User: What chemical problem does this site on the SgcJ/EcaC family oxidoreductase from Sphingomonadaceae pose for a 65-residue minibinder?

The target sequence is: MMTDVTDAIHALLEAQEKAWQAGNAEAFSRTAAPDIVFTNVVGLFSVGRDPFEAQHRHIFATFYRGSSMRQTVERITCVRPDVVIVNTRTQVTGFGALPPAIVAHGDTLVTRLEQVLVQRDDGWRVGAFHNVVVHPDAAAATPPPVEGRLS

The starting binder is: MESEDEDEESEEEEEEERLLKALFFLYMRLINISANNDGDDGDDEAMEELAAIAERILRKYYGLN

Computed backbone of the complex, before any changes:
Amino acid sequence: MMTDVTDAIHALLEAQEKAWQAGNAEAFSRTAAPDIVFTNVVGLFSVGRDPFEAQHRHIFATFYRGSSMRQTVERITCVRPDVVIVNTRTQVTGFGALPPAIVAHGDTLVTRLEQVLVQRDDGWRVGAFHNVVVHPDAAAATPPPVEGRLS
Amino acid sequence: MESEDEDEESEEEEEEERLLKALFFLYMRLINISANNDGDDGDDEAMEELAAIAERILRKYYGLN
Repeated sequence: MMTDVTDAIHALLEAQEKAWQAGNAEAFSRTAAPDIVFTNVVGLFSVGRDPFEAQHRHIFATFYRGSSMRQTVERITCVRPDVVIVNTRTQVTGFGALPPAIVAHGDTLVTRLEQVLVQRDDGWRVGAFHNVVVHPDAAAATPPPVEGRLS
Repeated sequence: MESEDEDEESEEEEEEERLLKALFFLYMRLINISANNDGDDGDDEAMEELAAIAERILRKYYGLN
């Protein structure tokens, strides 16, 4: 049961990576539920597959043209049998230029992406997609001490 | 007085960066507005035209062709 969910999640992430590599916003948005909630890396918020696809179509045609995106799973949390939170660290390379206000690690844009996946009759779909740029300085920082830790 | 010239040039670069950020955010908002408003073709068409103008300026400035 858990292995089947994990396999389905990795297949969905791979589909997103392939769609990104192809610059195919329709394929990228096919993984989304109709009412997906989307927060992009600059904090712009939208609801619905249409604006989700439109944003990706435009960015794939401009700043991210020709880029590749890879995802490393950091955590899979099964909240319910049909609701899973997937946290990935993403790496975007080969972008044409950085969008304004975006900071990269040299030639690599690094983000932490949180996706809430919901199981539907026709498979798993992305219900929430929340992306945050990992600032290079923050990536080097030491995590704060865990509360209650003995000194 | 070269420090004054450098200060003025740096101030102009900061203003340019702020304007480009504003243009990019406007561009993304116009895309969202256009994609969400399917019932009024006139407003959608106007927003698409504004987004295209913003995109052309961004492409020219960042060398994206």

Reply: The site mixes greasy loops containing proline, valine and phenylalanine with a helix that presents histidine and glutamine. A binder has to cover the nonpolar surface while accommodating polar groups that are costly to take out of water. Every structure and effect on binding discussed here comes from computational prediction, with nothing measured.

User: What does Phe25 to Thr do, in the binder's first helix?

Reply: The mutant ranks far lower than the starting design. Phe25 rests against the target's Val42 and Ala101, and a small, polar threonine probably cannot cover that patch. The mutant cannot be placed reliably, so its contacts are unknown.

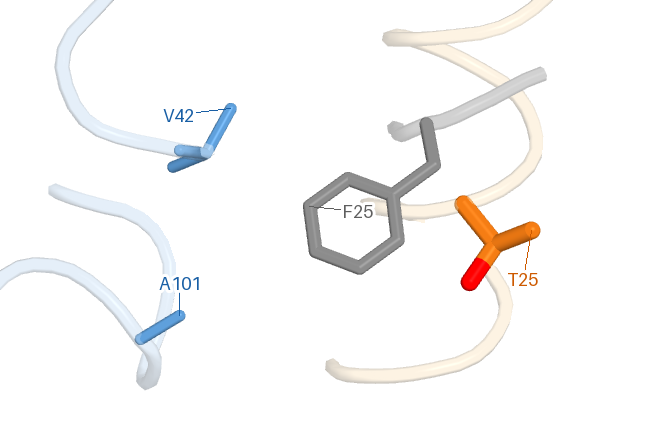
Phe25 to Thr, with the old side chain in gray, the new one in orange, and the target's Val42 and Ala101 in blue. Throughout, dashed lines are the polar contacts of just the one model drawn; the text counts only contacts that most of the models share.

User: And Tyr27 to Ile, on the same helix?

Reply: Predicted binding is greatly reduced. Tyr27 lies against the target's His58 and hydrogen-bonds to it. No dependable complex emerges with isoleucine, whose short, branched side chain may be a poor substitute for a broad ring.

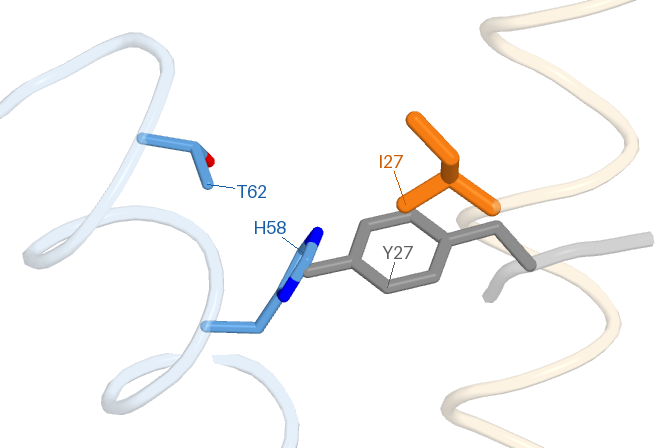
Tyr27 to Ile beside the target's His58 and Thr62.

User: What about Phe24 to Arg, Ala35 to Lys and Asp38 to Asn together?

Reply: They are predicted to destabilize the complex severely. Binder Phe24 sits among the target's Val42, Phe63, Pro99 and Pro100, binder Ala35 touches target Pro51, and binder Asp38 lies in a loop near the like-charged target Asp50. Putting arginine into a nonpolar patch is a plausible cause, but the mutant's placement is uncertain and the three effects cannot be separated.

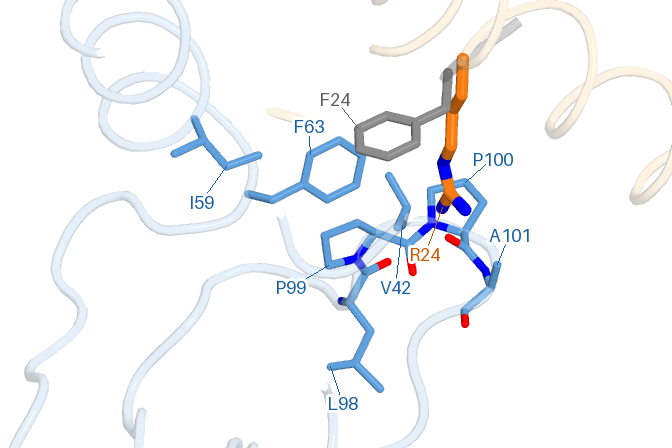
Phe24 to Arg, overlaid on the earlier design's pose, near target residues including Val42, Phe63, Pro99 and Pro100.

User: How does Tyr27 to Phe fare?

Reply: It ranks far lower, with no trustworthy binding geometry. Phenylalanine keeps the ring but lacks the hydroxyl that bonds to target His58. A bare six-membered ring seems insufficient here, whether for want of that bond or of reach.

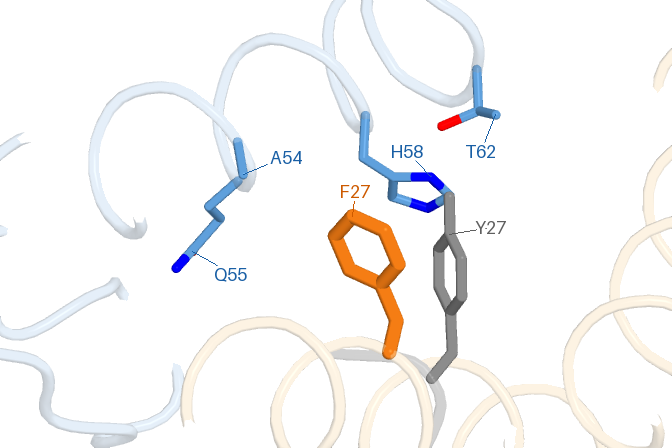
Tyr27 to Phe with the target's Ala54, Gln55, His58 and Thr62.

User: What happens with Leu64 to Ala, in the binder's tail?

Reply: Predicted affinity is lower. Leu64 nestles against the target's Thr62, Phe63 and Gly96. A lone methyl group presumably leaves much of that surface uncovered, although the modelled complex is too uncertain to show it.

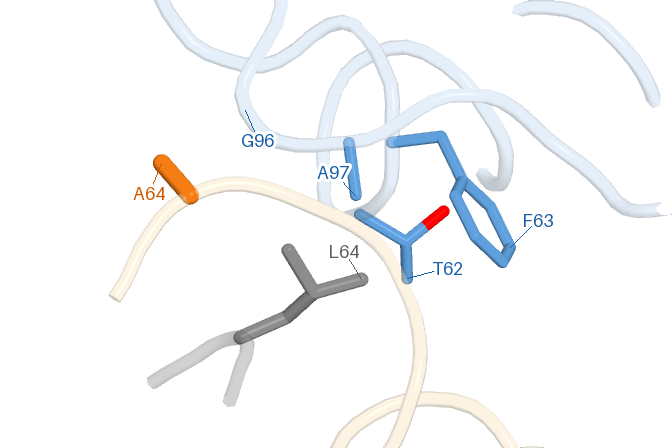
Leu64 to Ala, overlaid on the earlier design's pose, with the target's Thr62, Phe63, Gly96 and Ala97.

User: And next door, Asn65 to Asp?

Reply: Predicted binding is improved, making this the best design so far. The backbone of binder Asn65 hydrogen-bonds to target Arg65. Aspartate only grazes that arginine, and the backbone of binder Leu64 takes up a bond to it instead. Extra negative charge may help settle the tail near the positive side chain, but no salt bridge appears. Asp65 is carried forward.

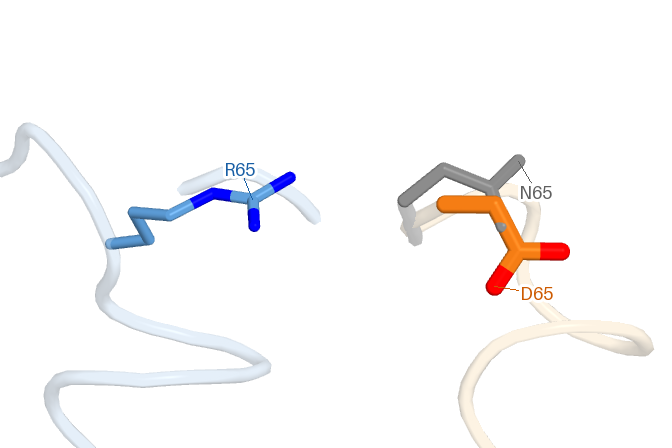
Binder Asn65 to Asp beside target Arg65.

User: On that background, what does Leu64 to Glu do?

Reply: Predicted affinity is much lower. Leu64 covers the target's Thr62, Phe63 and Gly96 while its backbone bonds to target Arg65, whereas the mutant has no clear docking position. Alongside the alanine result, this suggests a need for nonpolar bulk, even with a positive charge nearby.

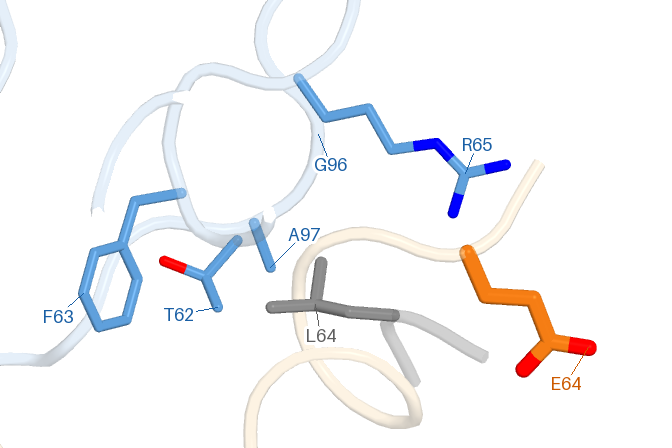
Leu64 to Glu among the target's Thr62, Phe63, Arg65, Gly96 and Ala97.

User: What about Phe24 to Ile?

Reply: This mutant ranks far below the best design so far. Phe24 meets the target's Phe63, Pro99 and Pro100, and flat aromatic faces generally pair well with such rings. Isoleucine is greasy too, so shape probably matters, though its own contacts cannot be established.

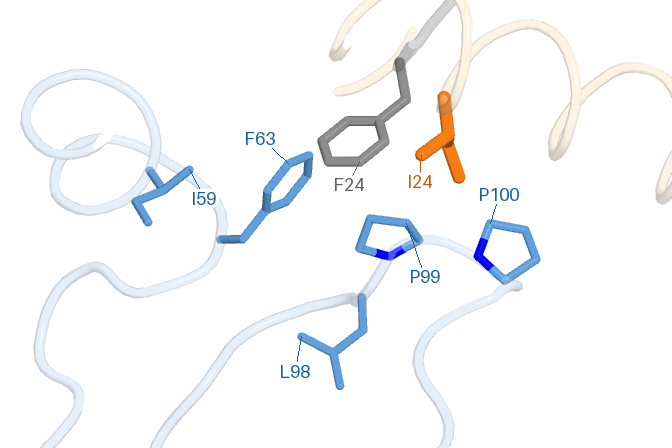
Phe24 to Ile with the target's Ile59, Phe63, Leu98, Pro99 and Pro100.

User: Suppose Phe24 to Tyr comes with Arg29 to Met and Ala35 to Gly?

Reply: Predicted binding is reduced. Tyrosine keeps the three partners of Phe24, but methionine hardly reaches target Leu44, where the arginine rests, and glycine gives up most contact with target Pro51. Binder Asn32 gains a hydrogen bond to the backbone of target Phe45, while some packing against the target's Gln55, Thr62 and Gly96 is lost. Thinner packing may explain the result, but no single mutation can be blamed.

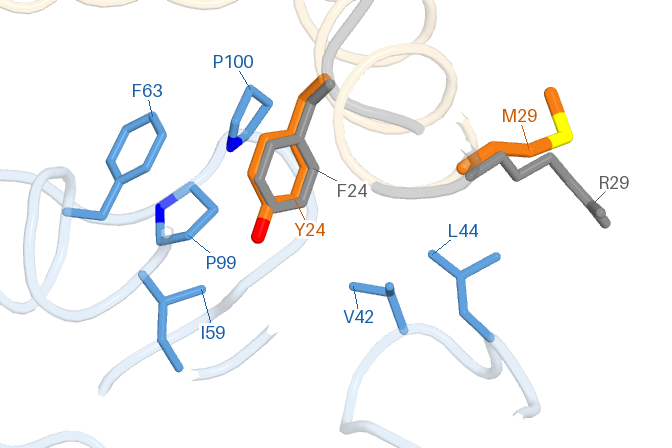
Phe24 to Tyr and Arg29 to Met near target residues including Leu44, Phe63, Pro99 and Pro100.

User: How about Lys21 to Tyr, Tyr27 to Trp and Ala35 to Met?

Reply: The combination ranks lower. The new tyrosine stays against the target's Pro100 and Ala101, tryptophan spreads over the target's His58, Thr62 and Phe63, and methionine reaches the target's Asp50, Pro51 and Ala54. However, target His58 loses its hydrogen bonds to binder Tyr27 and Glu55, and binder Phe25 trades target Ala101 for target Leu44. These mixed changes do not reveal which mutation is responsible.

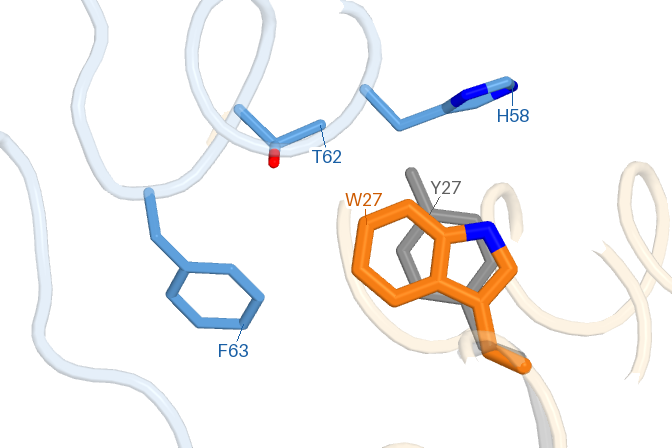
Tyr27 to Trp with the target's His58, Thr62 and Phe63.

User: What does Glu55 to Leu do, in the binder's second helix?

Reply: It is predicted to destabilize the complex strongly. Glu55 hydrogen-bonds to target His58 and leans on target Thr62. Leucine's side chain cannot make that bond, which may be the reason, although the mutant's geometry is unresolved.

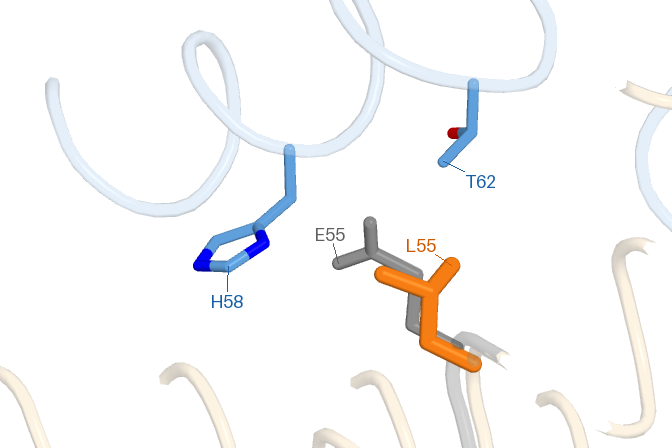
Glu55 to Leu beside the target's His58 and Thr62.

User: And Phe24 to Met?

Reply: Predicted binding is sharply reduced, and no reliable arrangement is found. Flexible methionine apparently cannot replace the ring against the target's Phe63, Pro99 and Pro100. As with isoleucine, being hydrophobic does not seem to be enough.

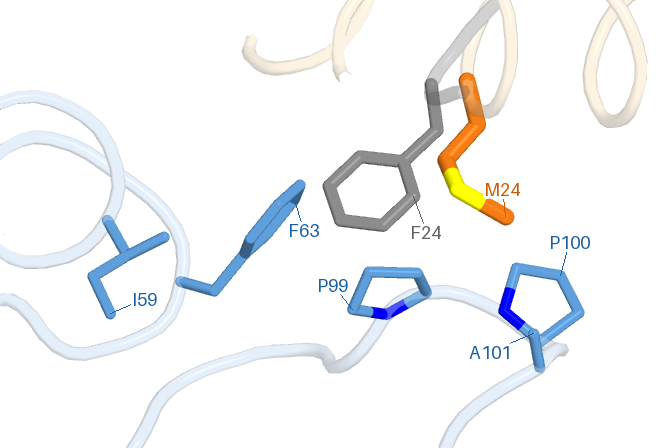
Phe24 to Met with the target's Ile59, Phe63, Pro99, Pro100 and Ala101.

User: What about Met28 to Leu, in the first helix?

Reply: The mutant ranks much lower. Met28 lies against the target's Leu44 and Gln55, and its backbone hydrogen-bonds to that glutamine. Branched leucine may fit badly where a slender chain sits, but the predicted complex is too doubtful to confirm this.

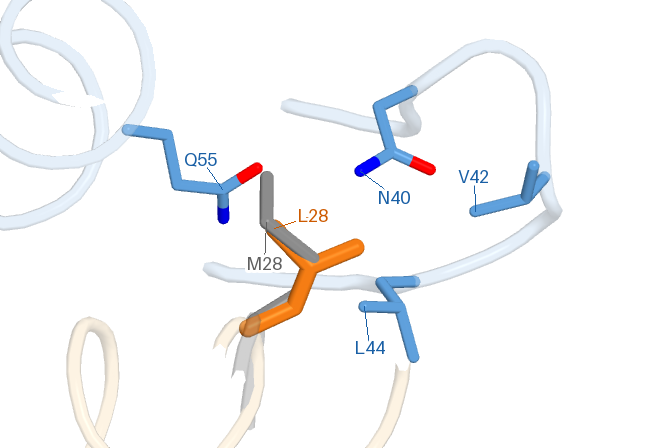
Met28 to Leu among the target's Asn40, Val42, Leu44 and Gln55.

User: What does Tyr27 to Trp do by itself?

Reply: Predicted affinity is much higher, and Trp27 joins Asp65 in the best design so far. Tyrosine engages only target His58, whereas tryptophan spans the target's His58, Ile59, Thr62 and Phe63. The larger ring appears to more than repay the lost hydrogen bond, which phenylalanine and isoleucine probably lack the surface to do. The earlier triple mutant's lower rank therefore points to Lys21 to Tyr, Ala35 to Met or their interplay with tryptophan.

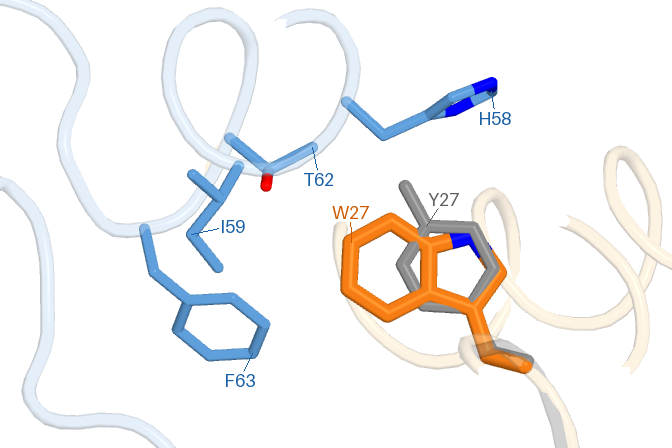
Tyr27 to Trp beside the target's His58, Ile59, Thr62 and Phe63.

User: How do Ser3 to Val, Ala51 to Ile and Ile53 to Glu fare together?

Reply: This mutant ranks higher, and all three mutations are carried forward. In the binder's second helix, Ile51 just brushes target His58, while alanine there makes no lasting contact. Binder positions 3 and 53 have no consistent target partner before or after. The contacts do little to explain the gain, and no one mutation can take the credit.

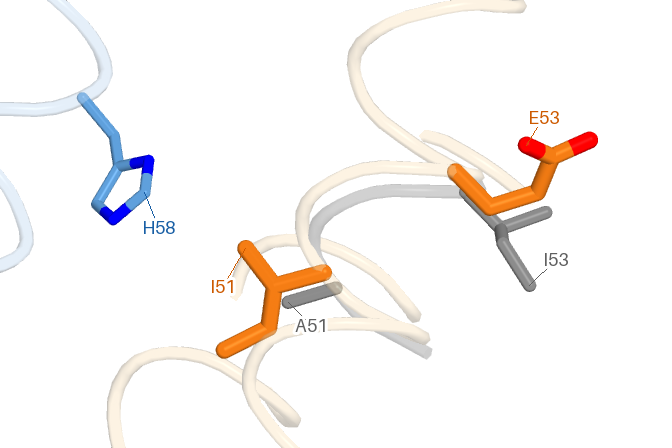
Ala51 to Ile and Ile53 to Glu with target His58.

User: What about Lys21 to Gln, Asn32 to Gly and Glu55 to Arg?

Reply: Predicted binding is greatly reduced. Binder Lys21 lies along the target's Pro100 and Ala101, binder Asn32 hydrogen-bonds to target Gln55, and binder Glu55 bonds to target His58. The mutant cannot be positioned with confidence. Removing one polar side chain and reversing another's charge could disrupt both bonds, and glycine may loosen the helix, but their shares are unknown.

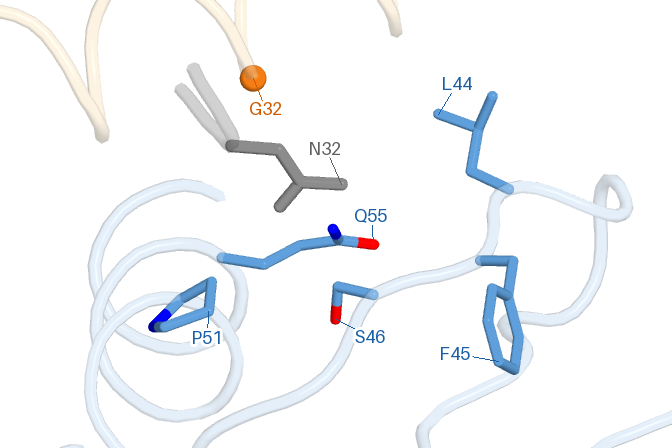
Asn32 to Gly with the target's Leu44, Phe45, Ser46, Pro51 and Gln55.

User: And Asn32 to Asp alone?

Reply: Predicted affinity is lower. Asn32 both touches and hydrogen-bonds to target Gln55, whereas aspartate only skims the target's Phe45, Ser46, Pro51 and Gln55. The two side chains are similar in size, so the neutral amide, which can donate a hydrogen bond, probably suits this spot better.

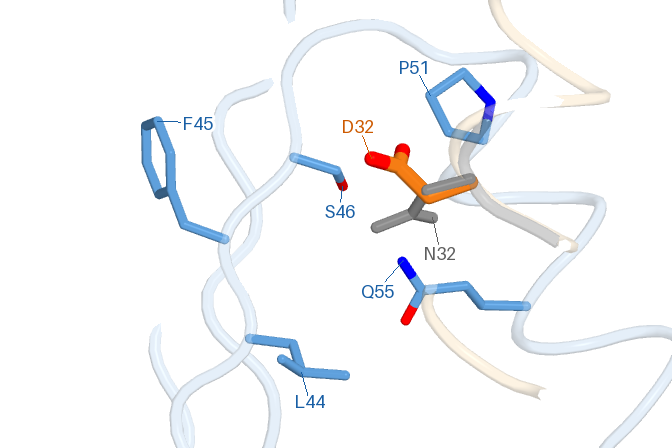
Asn32 to Asp near the target's Leu44, Phe45, Ser46, Pro51 and Gln55.

User: What comes of Glu6 to Pro, Glu45 to Ile and Arg56 to Lys?

Reply: Predicted binding is essentially unchanged, and the mutations are not kept. Position 6 in the binder's first helix and positions 45 and 56 in its second make no persistent target contact in either version, which fits the neutral result.

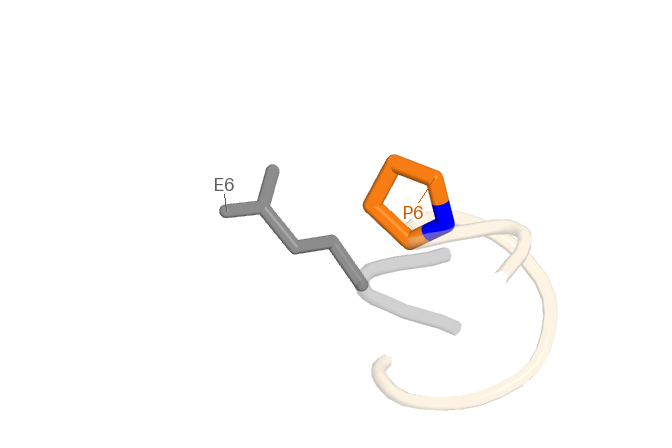
Glu6 to Pro, with no target residue close enough to be drawn.

User: And Asn36 to Ser, in the first helix?

Reply: It ranks about the same, so Asn36 stays. Asparagine rests on target Pro51, which the shorter serine scarcely reaches. That contact appears to contribute little.

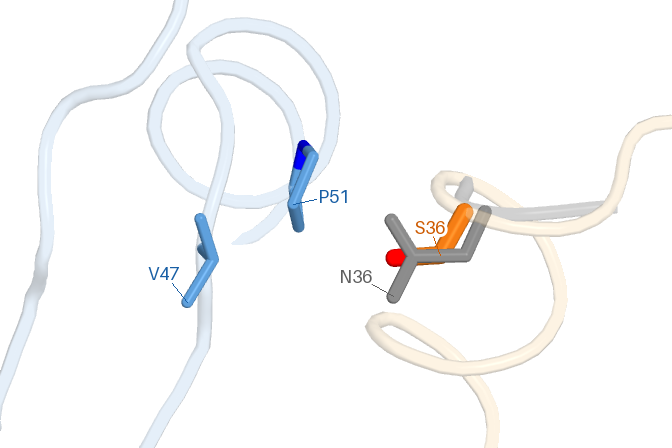
Asn36 to Ser beside the target's Val47 and Pro51.

User: Which design comes out best overall?

Reply: It is the one carrying Ser3 to Val, Tyr27 to Trp, Ala51 to Ile, Ile53 to Glu and Asn65 to Asp. It ranks far higher than the start, and its interface is predicted with confidence.

Its sequence is: MEVEDEDEESEEEEEEERLLKALFFLWMRLINISANNDGDDGDDEAMEELIAEAERILRKYYGLD

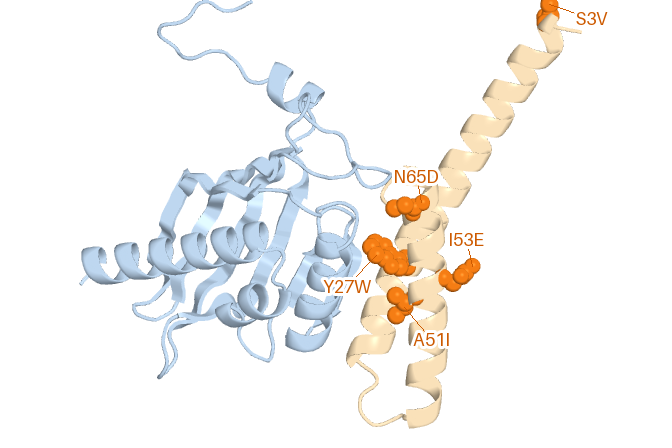
The whole final complex, with the target in pale blue, the binder in pale orange, and side chains that differ from the start as orange spheres.

User: So what does this target want from a binder?

Reply: The predictions favor a first helix with a large, mostly aromatic face. Binder Trp27 covers the target's His58, Ile59, Thr62 and Phe63, and binder Phe24 meets the target's Phe63, Pro99 and Pro100. Binder Phe25 and Met28 both cover target Val42, with the methionine also reaching target Leu44. Binder Lys21, Ile31, Ala35, Arg59 and Tyr62 add contacts, though none is tested alone.

Around that face, the predictions favor specific polar partners: the neutral amide of binder Asn32 for target Gln55, and the carboxylate of binder Glu55 for target His58. In the binder's tail, they favor nonpolar Leu64 followed by acidic Asp65.

The changes to avoid, on these predictions, are nonaromatic side chains at binder position 24, threonine at 25, isoleucine or phenylalanine at 27, leucine at 28 or 55, aspartate at 32, and a small or acidic residue at 64. Several of these look conservative, which suggests that this site selects for side-chain shape and hydrogen bonding as well as hydrophobicity.